Q: The target is methylated-DNA--[protein]-cysteine S-methyltransferase from a Clostridia bacterium: MYYSIWHTEFGWMGALGDEQGLAYIVLPKSAEAEVFEILKRHATTDRLEEKPSLFADLIREINCYFQGAAFDFTRFKLQWQLVTPYRQKVLRKAMEIPYGETRTYKWLAEAVGNPKGSRSVGQAMANNPWPIVVPCHRVIGTGGKLTGFGGGLALKERLLALEAGQSK

The starting nanobody, numbered sequentially, is: QVQLQESGGGLVQPGGSLRLSCAASGSIDGIIAMGWYRQVPGKERELVATIFSDDSAIFADSARGRFTISRGNAKNTVYLQMNNLKPEDTAVYYCWSLKVGYPLEPTWGQGTQVTVSS

Folding the sequences together gives this model.
Amino acid sequence: MYYSIWHTEFGWMGALGDEQGLAYIVLPKSAEAEVFEILKRHATTDRLEEKPSLFADLIREINCYFQGAAFDFTRFKLQWQLVTPYRQKVLRKAMEIPYGETRTYKWLAEAVGNPKGSRSVGQAMANNPWPIVVPCHRVIGTGGKLTGFGGGLALKERLLALEAGQSK
Amino acid sequence: QVQLQESGGGLVQPGGSLRLSCAASGSIDGIIAMGWYRQVPGKERELVATIFSDDSAIFADSARGRFTISRGNAKNTVYLQMNNLKPEDTAVYYCWSLKVGYPLEPTWGQGTQVTVSS
Repeated sequence: MYYSIWHTEFGWMGALGDEQGLAYIVLPKSAEAEVFEILKRHATTDRLEEKPSLFADLIREINCYFQGAAFDFTRFKLQWQLVTPYRQKVLRKAMEIPYGETRTYKWLAEAVGNPKGSRSVGQAMANNPWPIVVPCHRVIGTGGKLTGFGGGLALKERLLALEAGQSK
Repeated sequence: QVQLQESGGGLVQPGGSLRLSCAASGSIDGIIAMGWYRQVPGKERELVATIFSDDSAIFADSARGRFTISRGNAKNTVYLQMNNLKPEDTAVYYCWSLKVGYPLEPTWGQGTQVTVSS
């Protein structure tokens, strides 16, 4: 299994994957070593090999995104078998939320045919293996509450502000 | 709805300083970010600085080291302190705020002119 760790304006990030697609993305952390420990915990093998070339397009587009470019990250291949069928359904629906827009957990629950399942949808968002690429930060609570984000609420605020500042 | 009022712009010599202020009023609960963009005529608006609800801040490269951003206490007022001003800092400076809601509510002020010239 391959990985890369890189520096961004928002901190150190990492990605895990192989030729079958992305397995995990680490949201910005203050230390490179913290990113590596997280990648190790999500690896499905004992052998991790650093291979930045495998992640070159992802790294470039994420860095551009942090500078305000509107990307849809739908071209990246994801290892969907790593999440349950229910979570796949929820995460794929979240990918439909456009840049600079938000939806509620209630909306997402209704859209996947589980209208009373806002809590279970929230768990899918909190455990999203591919943040930014699958835009769980665009899903908010009723009344505008920011909950259910694996990178913490401060980072969710920054991502929403980034996208809103570039929306027309 | 949120209203933003900028003040503190003006004419200043190179190397001088200005302090901009932005006061938010109206339905201000739920604002998670405030900040400053600037626009030179004929160009797109560009970020200068943003302050978030935890008082952390982001700066454009052109502003880093020369500008600081701070928040007033309970008044939802944000200050941009601009030091060592250069002619290329000449622009209209817009206050900007983001209120978290469904949908998100970005708001722009009317702008204040900053002119740096000899």

A: All structures and binding effects here are computed predictions, with no experimental measurements behind them.

Q: The first variant changes the nanobody's isoleucine 28 to threonine and proline 106 to isoleucine. Ile28 has no steady contact, and Pro106 grazes target Ala164. True or false: predicted binding changes very little.

A: False; it deteriorates sharply, and no reliable pose emerges. Such sparse contacts don't explain the loss.

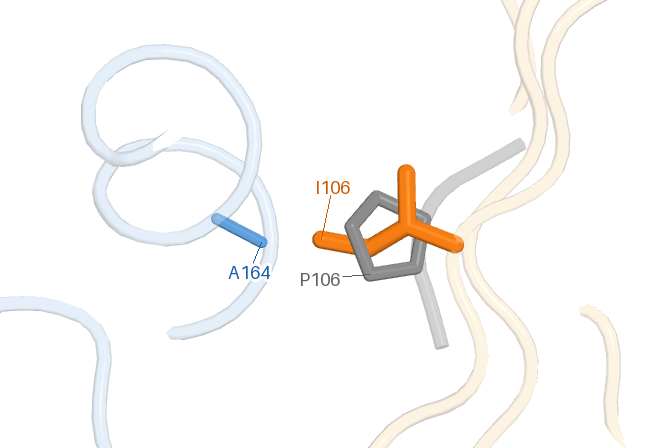
Proline 106 to isoleucine near target Ala164, with the old side chain gray, the new one orange and target residues blue. Throughout, dashed lines are the polar contacts of just the one model drawn; the text follows the consensus of the predictions, so the two can differ.

Q: Tell me what alanine 33 to isoleucine, serine 56 to methionine, glycine 101 to methionine and proline 103 to arginine do to predicted affinity. On the target, Ala33 grazes Ala161, Ser56 hydrogen-bonds to Arg158, and Gly101 brushes Thr102, Ile140 and Gly144. Pro103 has no steady partner.

A: They leave it about unchanged. The pose shifts, Ile33 packs against target Glu157 and Ala161, and CDR3 gains backbone hydrogen bonds, but the Ser56 bond goes. Gains and losses may cancel.

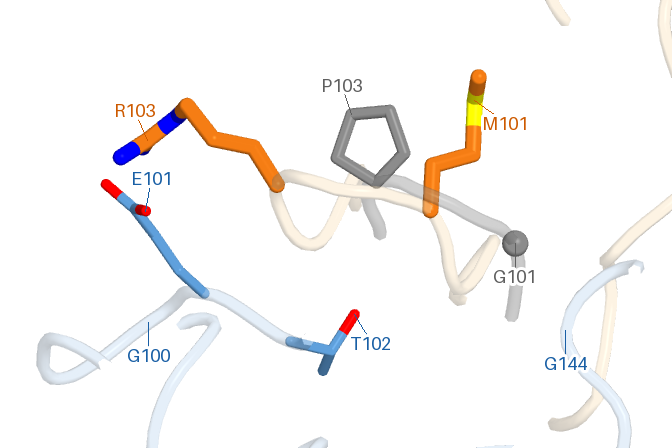
Glycine 101 to methionine and proline 103 to arginine near target Gly100, Glu101, Thr102 and Gly144.

Q: In CDR1, Ala33 just reaches target Ala161. In which direction does alanine 33 to phenylalanine push predicted binding?

A: Steeply downward, with no dependable pose. The ring is probably too bulky this close to the target helix.

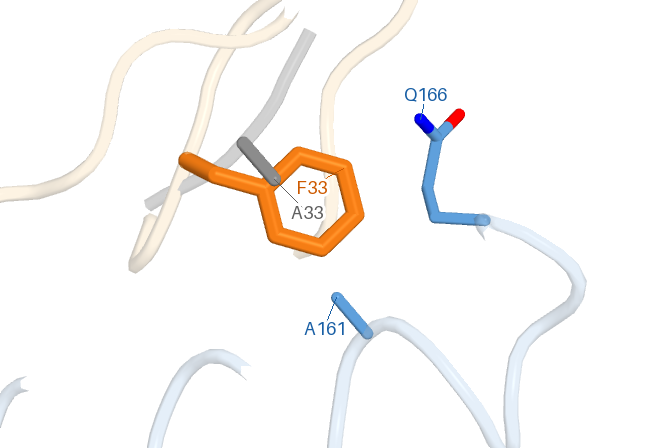
Alanine 33 to phenylalanine near target Ala161 and Gln166.

Q: True or false: alanine 33 to valine, at that same spot, changes predicted binding very little.

A: False; it improves, making this the current lead. Val33 packs against target Glu157, and the pose shifts so that framework Tyr37 and Leu47 reach target Gln166 and Lys168. A compact branched side chain seems to fill the space without crowding it.

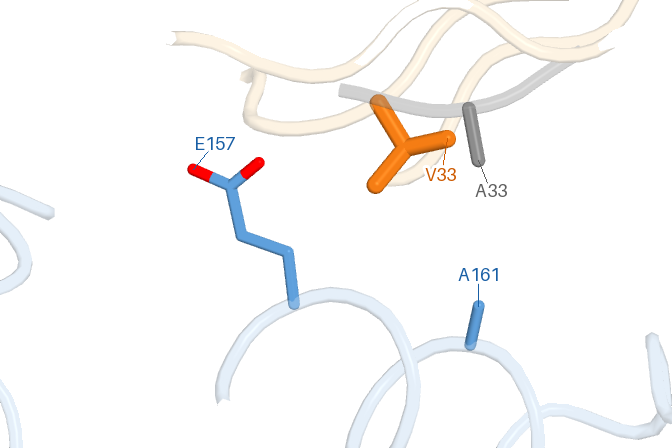
Alanine 33 to valine near target Glu157 and Ala161.

Q: Tell me what phenylalanine 52 to methionine and proline 103 to arginine do to predicted affinity. Phe52 rests on target Glu157 and Arg158, and Pro103 now skims target Gly100 and Glu101.

A: They raise it, and both carry forward. Neither new side chain makes more than glancing contact, so the reason is unclear, though the nanobody's Val33, Ile58 and Val100 gain packing.

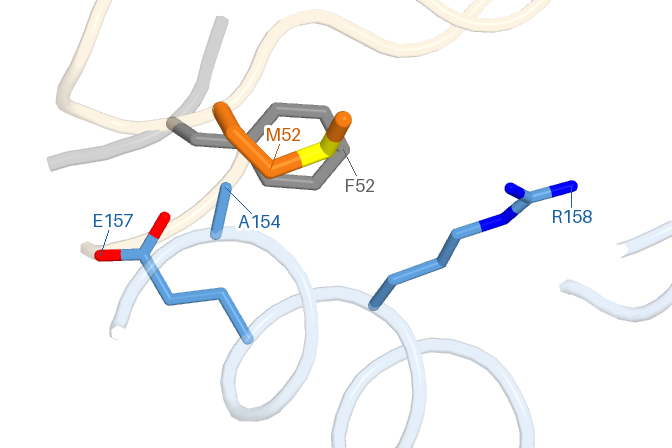
Phenylalanine 52 to methionine near target Ala154, Glu157 and Arg158.

Q: In CDR2, Met52 lightly touches target Ala154, Glu157 and Arg158. In which direction does methionine 52 to phenylalanine push predicted binding?

A: Nowhere much, so the current lead stays. The ring packs against all three without a net benefit, which suggests the previous gain owes more to Arg103.

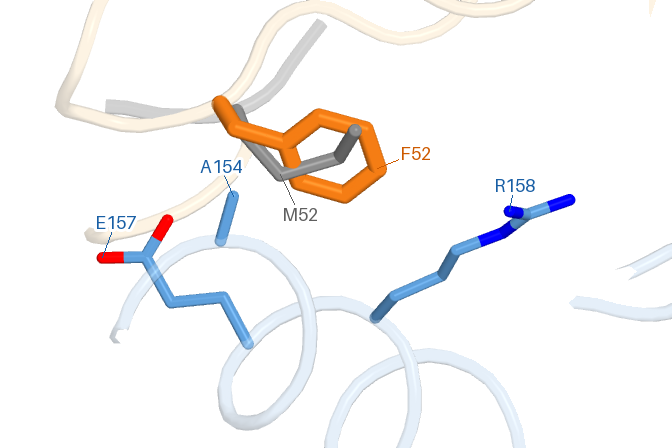
Methionine 52 to phenylalanine near target Ala154, Glu157 and Arg158.

Q: Next come isoleucine 32 to glycine, serine 53 to alanine, serine 56 to leucine and tryptophan 96 to leucine. On the target, Ile32 packs against Leu146, Glu157 and Leu160, Ser53 hydrogen-bonds to Glu157, Ser56 grazes Ala154, and Trp96 rests on Ala161. True or false: predicted binding changes very little.

A: False; it collapses, leaving no credible pose. Losing both packing and a hydroxyl around target Glu157 may contribute, but no mutation is isolated.

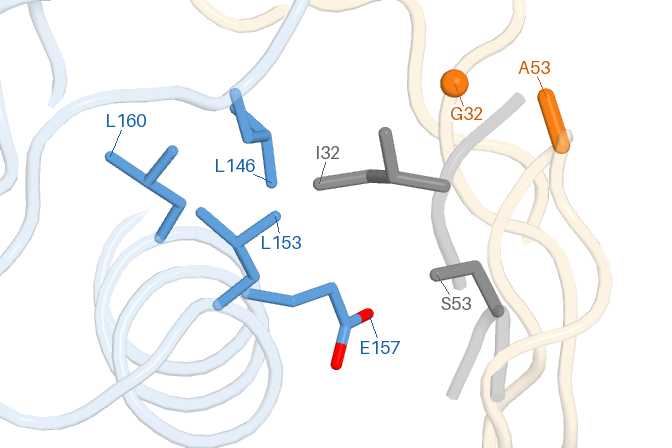
Isoleucine 32 to glycine and serine 53 to alanine near target Leu146, Leu153, Glu157 and Leu160.

Q: Ile58 lies against target Arg158. Tell me what isoleucine 58 to proline does to predicted affinity.

A: It lowers it. Proline keeps that contact, but the nanobody's Val33 loses target Glu157. The rigid ring may distort the backbone supporting the interface.

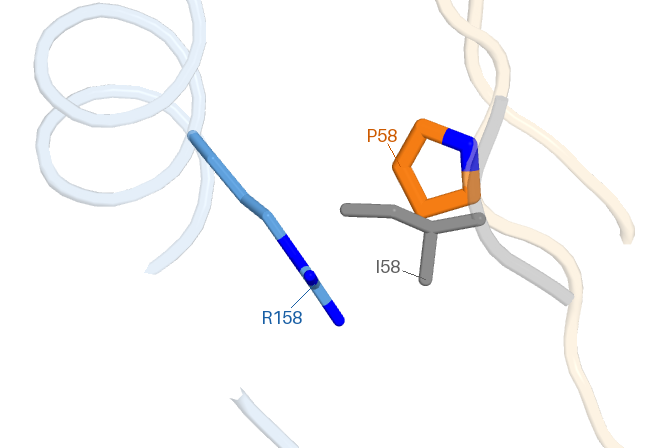
Isoleucine 58 to proline beside target Arg158.

Q: Take isoleucine 32 to leucine, leucine 98 to tyrosine, glycine 101 to serine and leucine 104 to glutamine. Ile32 has its three partners. On the target, Leu98 covers Leu160, Ala161 and Ala164, Gly101's backbone bonds to Thr102, and Leu104 packs against Gly100, Thr102, Leu160 and Ala164. In which direction does predicted binding move?

A: Far downward, without a trustworthy pose. Both leucines cover a largely nonpolar patch, which plausibly suits polar groups poorly, though the other mutations could matter too.

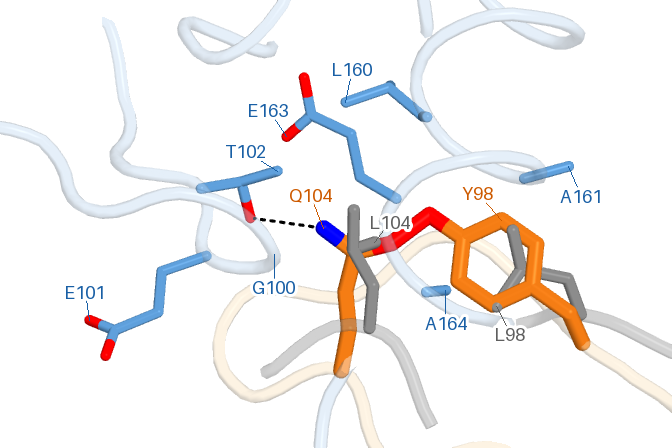
Leucine 104 to glutamine and leucine 98 to tyrosine near target Gly100, Thr102, Leu160, Ala161 and Ala164.

Q: Now leucine 98 to tyrosine joins serine 53 to glycine, tyrosine 102 to glycine and proline 106 to serine. On the target, Leu98 covers that patch, Ser53 bonds to Glu157, Tyr102 bonds to Thr102 and Arg103, and Pro106 rests on Ala164. True or false: predicted binding changes very little.

A: False; it deteriorates badly, and no pose is convincing. Tyr98 is again suspect, but the new glycines also remove side-chain contacts and may loosen two loops.

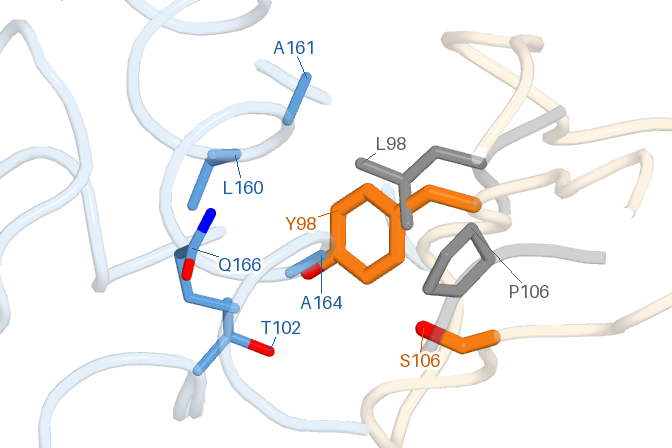
Leucine 98 to tyrosine and proline 106 to serine near target Leu160, Ala161 and Ala164.

Q: Besides its packing, Leu104 in CDR3 shares a backbone hydrogen bond with target Gly100. Tell me what leucine 104 to arginine does to predicted affinity.

A: It lowers it greatly, with no reliable pose. A long, charged side chain probably fits badly against target Leu160 and Ala164, despite acidic residues nearby.

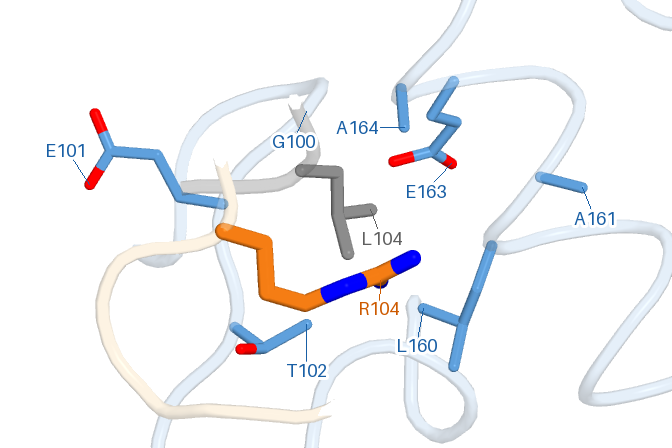
Leucine 104 to arginine near target Gly100, Glu101, Thr102, Leu160, Glu163 and Ala164.

Q: Consider isoleucine 32 to arginine, methionine 52 to phenylalanine, tyrosine 102 to arginine and proline 106 to valine. On the target, Ile32 contacts Leu146, Glu157 and Leu160, Met52 skims Ala154, Glu157 and Arg158, Tyr102 holds Thr102 and Arg103, and Pro106 meets Ala164. In which direction does predicted binding move?

A: Upward, and all four enter the current lead. Arg32 forms a salt bridge with target Glu157, Phe52 packs more closely, and Val106 reaches target Ala164 and Gln166, while Arg102 makes only light contact. The charge pair is a plausible cause, but isn't tested alone.

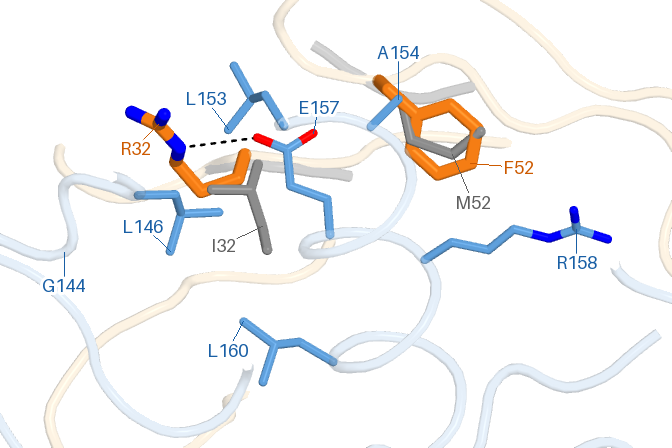
Isoleucine 32 to arginine and methionine 52 to phenylalanine near target Leu146, Ala154, Glu157 and Arg158.

Q: Leu104 now touches target Gly100, Thr102, Leu160, Glu163 and Ala164. True or false: leucine 104 to alanine changes predicted binding very little.

A: False; it deteriorates severely. Alanine reaches only target Leu160. Being nonpolar is apparently not enough without the size to span the site.

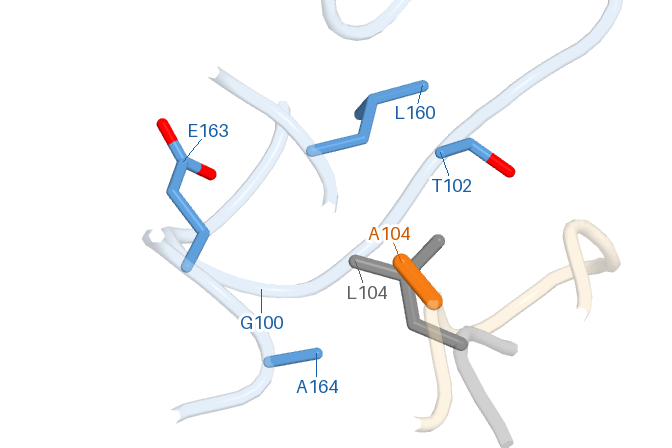
Leucine 104 to alanine near target Gly100, Thr102, Leu160, Glu163 and Ala164.

Q: Tell me what valine 33 to glutamine, serine 53 to histidine, glycine 101 to tryptophan and valine 106 to asparagine do to predicted affinity. On the target, Val33 and Ser53 meet Glu157, Gly101 bonds to Thr102, and Val106 contacts Ala164 and Gln166.

A: They lower it drastically, and no dependable pose remains. Crowding or added polarity at these close contacts could be responsible.

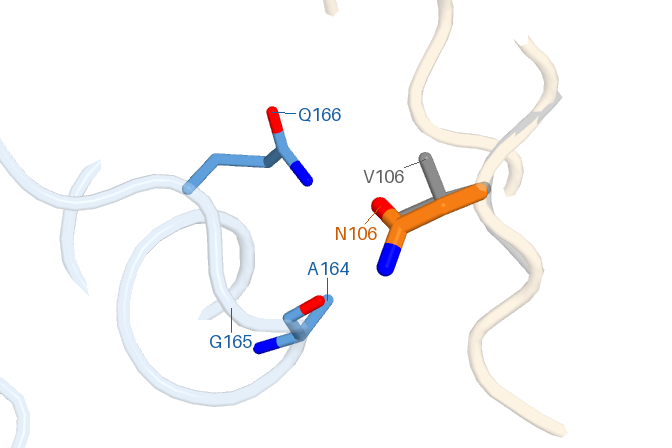
Valine 106 to asparagine, laid onto the current lead's pose, near target Ala164, Gly165 and Gln166.

Q: Try phenylalanine 52 to isoleucine, serine 56 to arginine, phenylalanine 59 to valine and glycine 101 to tyrosine. On the target, Phe52 covers Ala154, Glu157 and Arg158, Ser56 grazes Ala154, and Gly101 bonds to Thr102. Phe59 has no steady partner. In which direction does predicted binding move?

A: Sharply downward, with no credible pose. Arg56 might repel target Arg158, or Tyr101 might crowd its loop; the effects can't be separated.

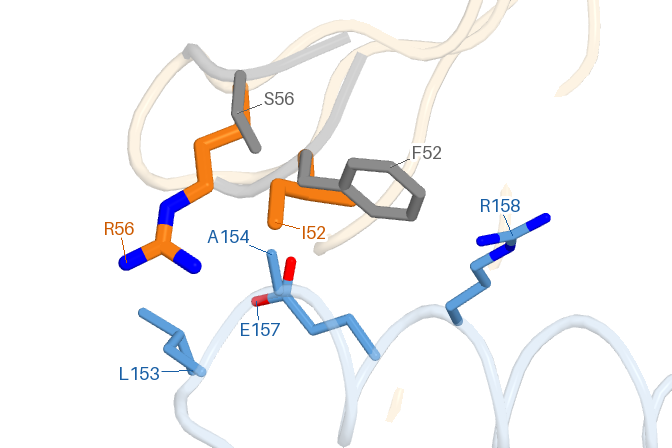
Phenylalanine 52 to isoleucine and serine 56 to arginine, laid onto the current lead's pose, near target Ala154, Glu157 and Arg158.

Q: Next are arginine 32 to isoleucine, valine 33 to proline, isoleucine 58 to glutamate and arginine 102 to tyrosine. On the target, Arg32 and Val33 engage Glu157, Ile58 meets Arg158, and Arg102 brushes Glu101 and Thr102. True or false: predicted binding changes very little.

A: False; it deteriorates. Glu58 forms a salt bridge with target Arg158 and Tyr102 regains its hydrogen bonds, but the bridge to target Glu157 disappears. That loss, or strain from proline, may outweigh the gains.

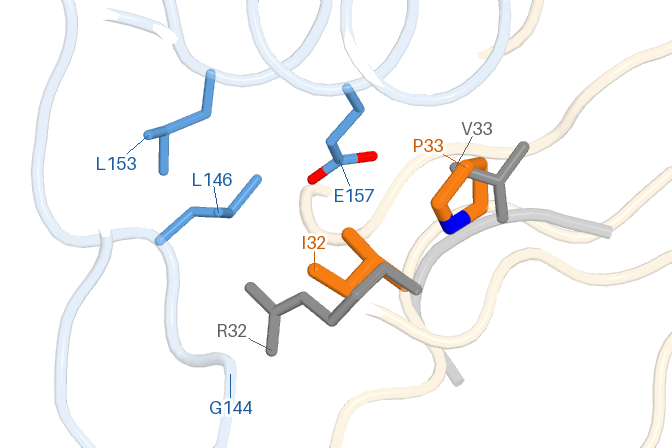
Arginine 32 to isoleucine and valine 33 to proline near target Leu146 and Glu157.

Q: Tell me what phenylalanine 52 to leucine, aspartate 54 to asparagine, glycine 101 to aspartate and leucine 104 to tyrosine do to predicted affinity. On the target, Phe52 and Asp54 adjoin Ala154, Gly101 bonds to Thr102, and Leu104 spans the site around Leu160.

A: They lower it greatly. The pose shifts, Leu52 keeps only target Ala154, Asp101 bonds to target Gly144 instead, and Tyr104 misses target Leu160 and Glu163. Poorer packing along the helix is a likely reason.

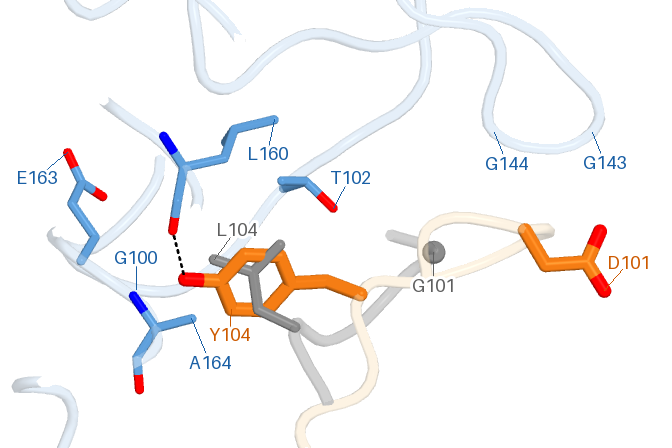
Leucine 104 to tyrosine and glycine 101 to aspartate near target Gly100, Thr102, Gly144, Leu160 and Ala164.

Q: Trp96 now packs against target Gln166. In which direction does tryptophan 96 to phenylalanine push predicted binding?

A: Downward. Phenylalanine keeps that contact, so the contacts don't explain the drop. The larger ring may better support CDR3.

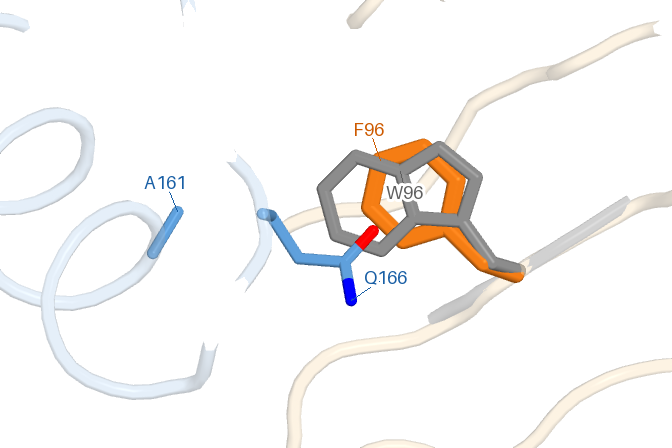
Tryptophan 96 to phenylalanine near target Ala161 and Gln166.

Q: Which design is best overall?

A: The one carrying isoleucine 32 to arginine, alanine 33 to valine, tyrosine 102 to arginine, proline 103 to arginine and proline 106 to valine. It is predicted, with a confident pose, to bind far better than the start: QVQLQESGGGLVQPGGSLRLSCAASGSIDGIRVMGWYRQVPGKERELVATIFSDDSAIFADSARGRFTISRGNAKNTVYLQMNNLKPEDTAVYYCWSLKVGRRLEVTWGQGTQVTVSS

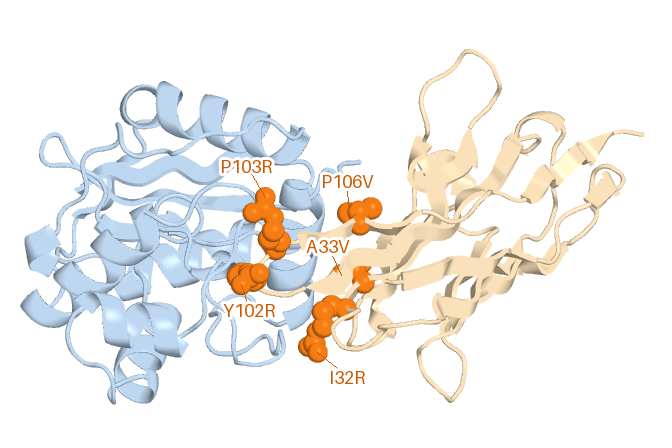
The final complex, with the target pale blue, the nanobody pale orange and side chains that differ from the start as orange spheres.

Q: What does this target want from a binder?

A: The predictions favor surrounding target Glu157 with a positive charge at nanobody position 32, a compact valine at 33 and a hydrogen-bonding serine at 53. Phenylalanine or methionine at 52 and isoleucine at 58 suit the surface around target Arg158.

In CDR3, they favor leucine at 104, with Leu98 and Val100 also covering target Leu160, and Trp96 and Val106 against target Gln166. Arginine at 103 seems helpful despite little contact.

The clearest things to avoid are phenylalanine at 33, proline at 58, a smaller ring at 96, and shrinking or charging the side chain at 104.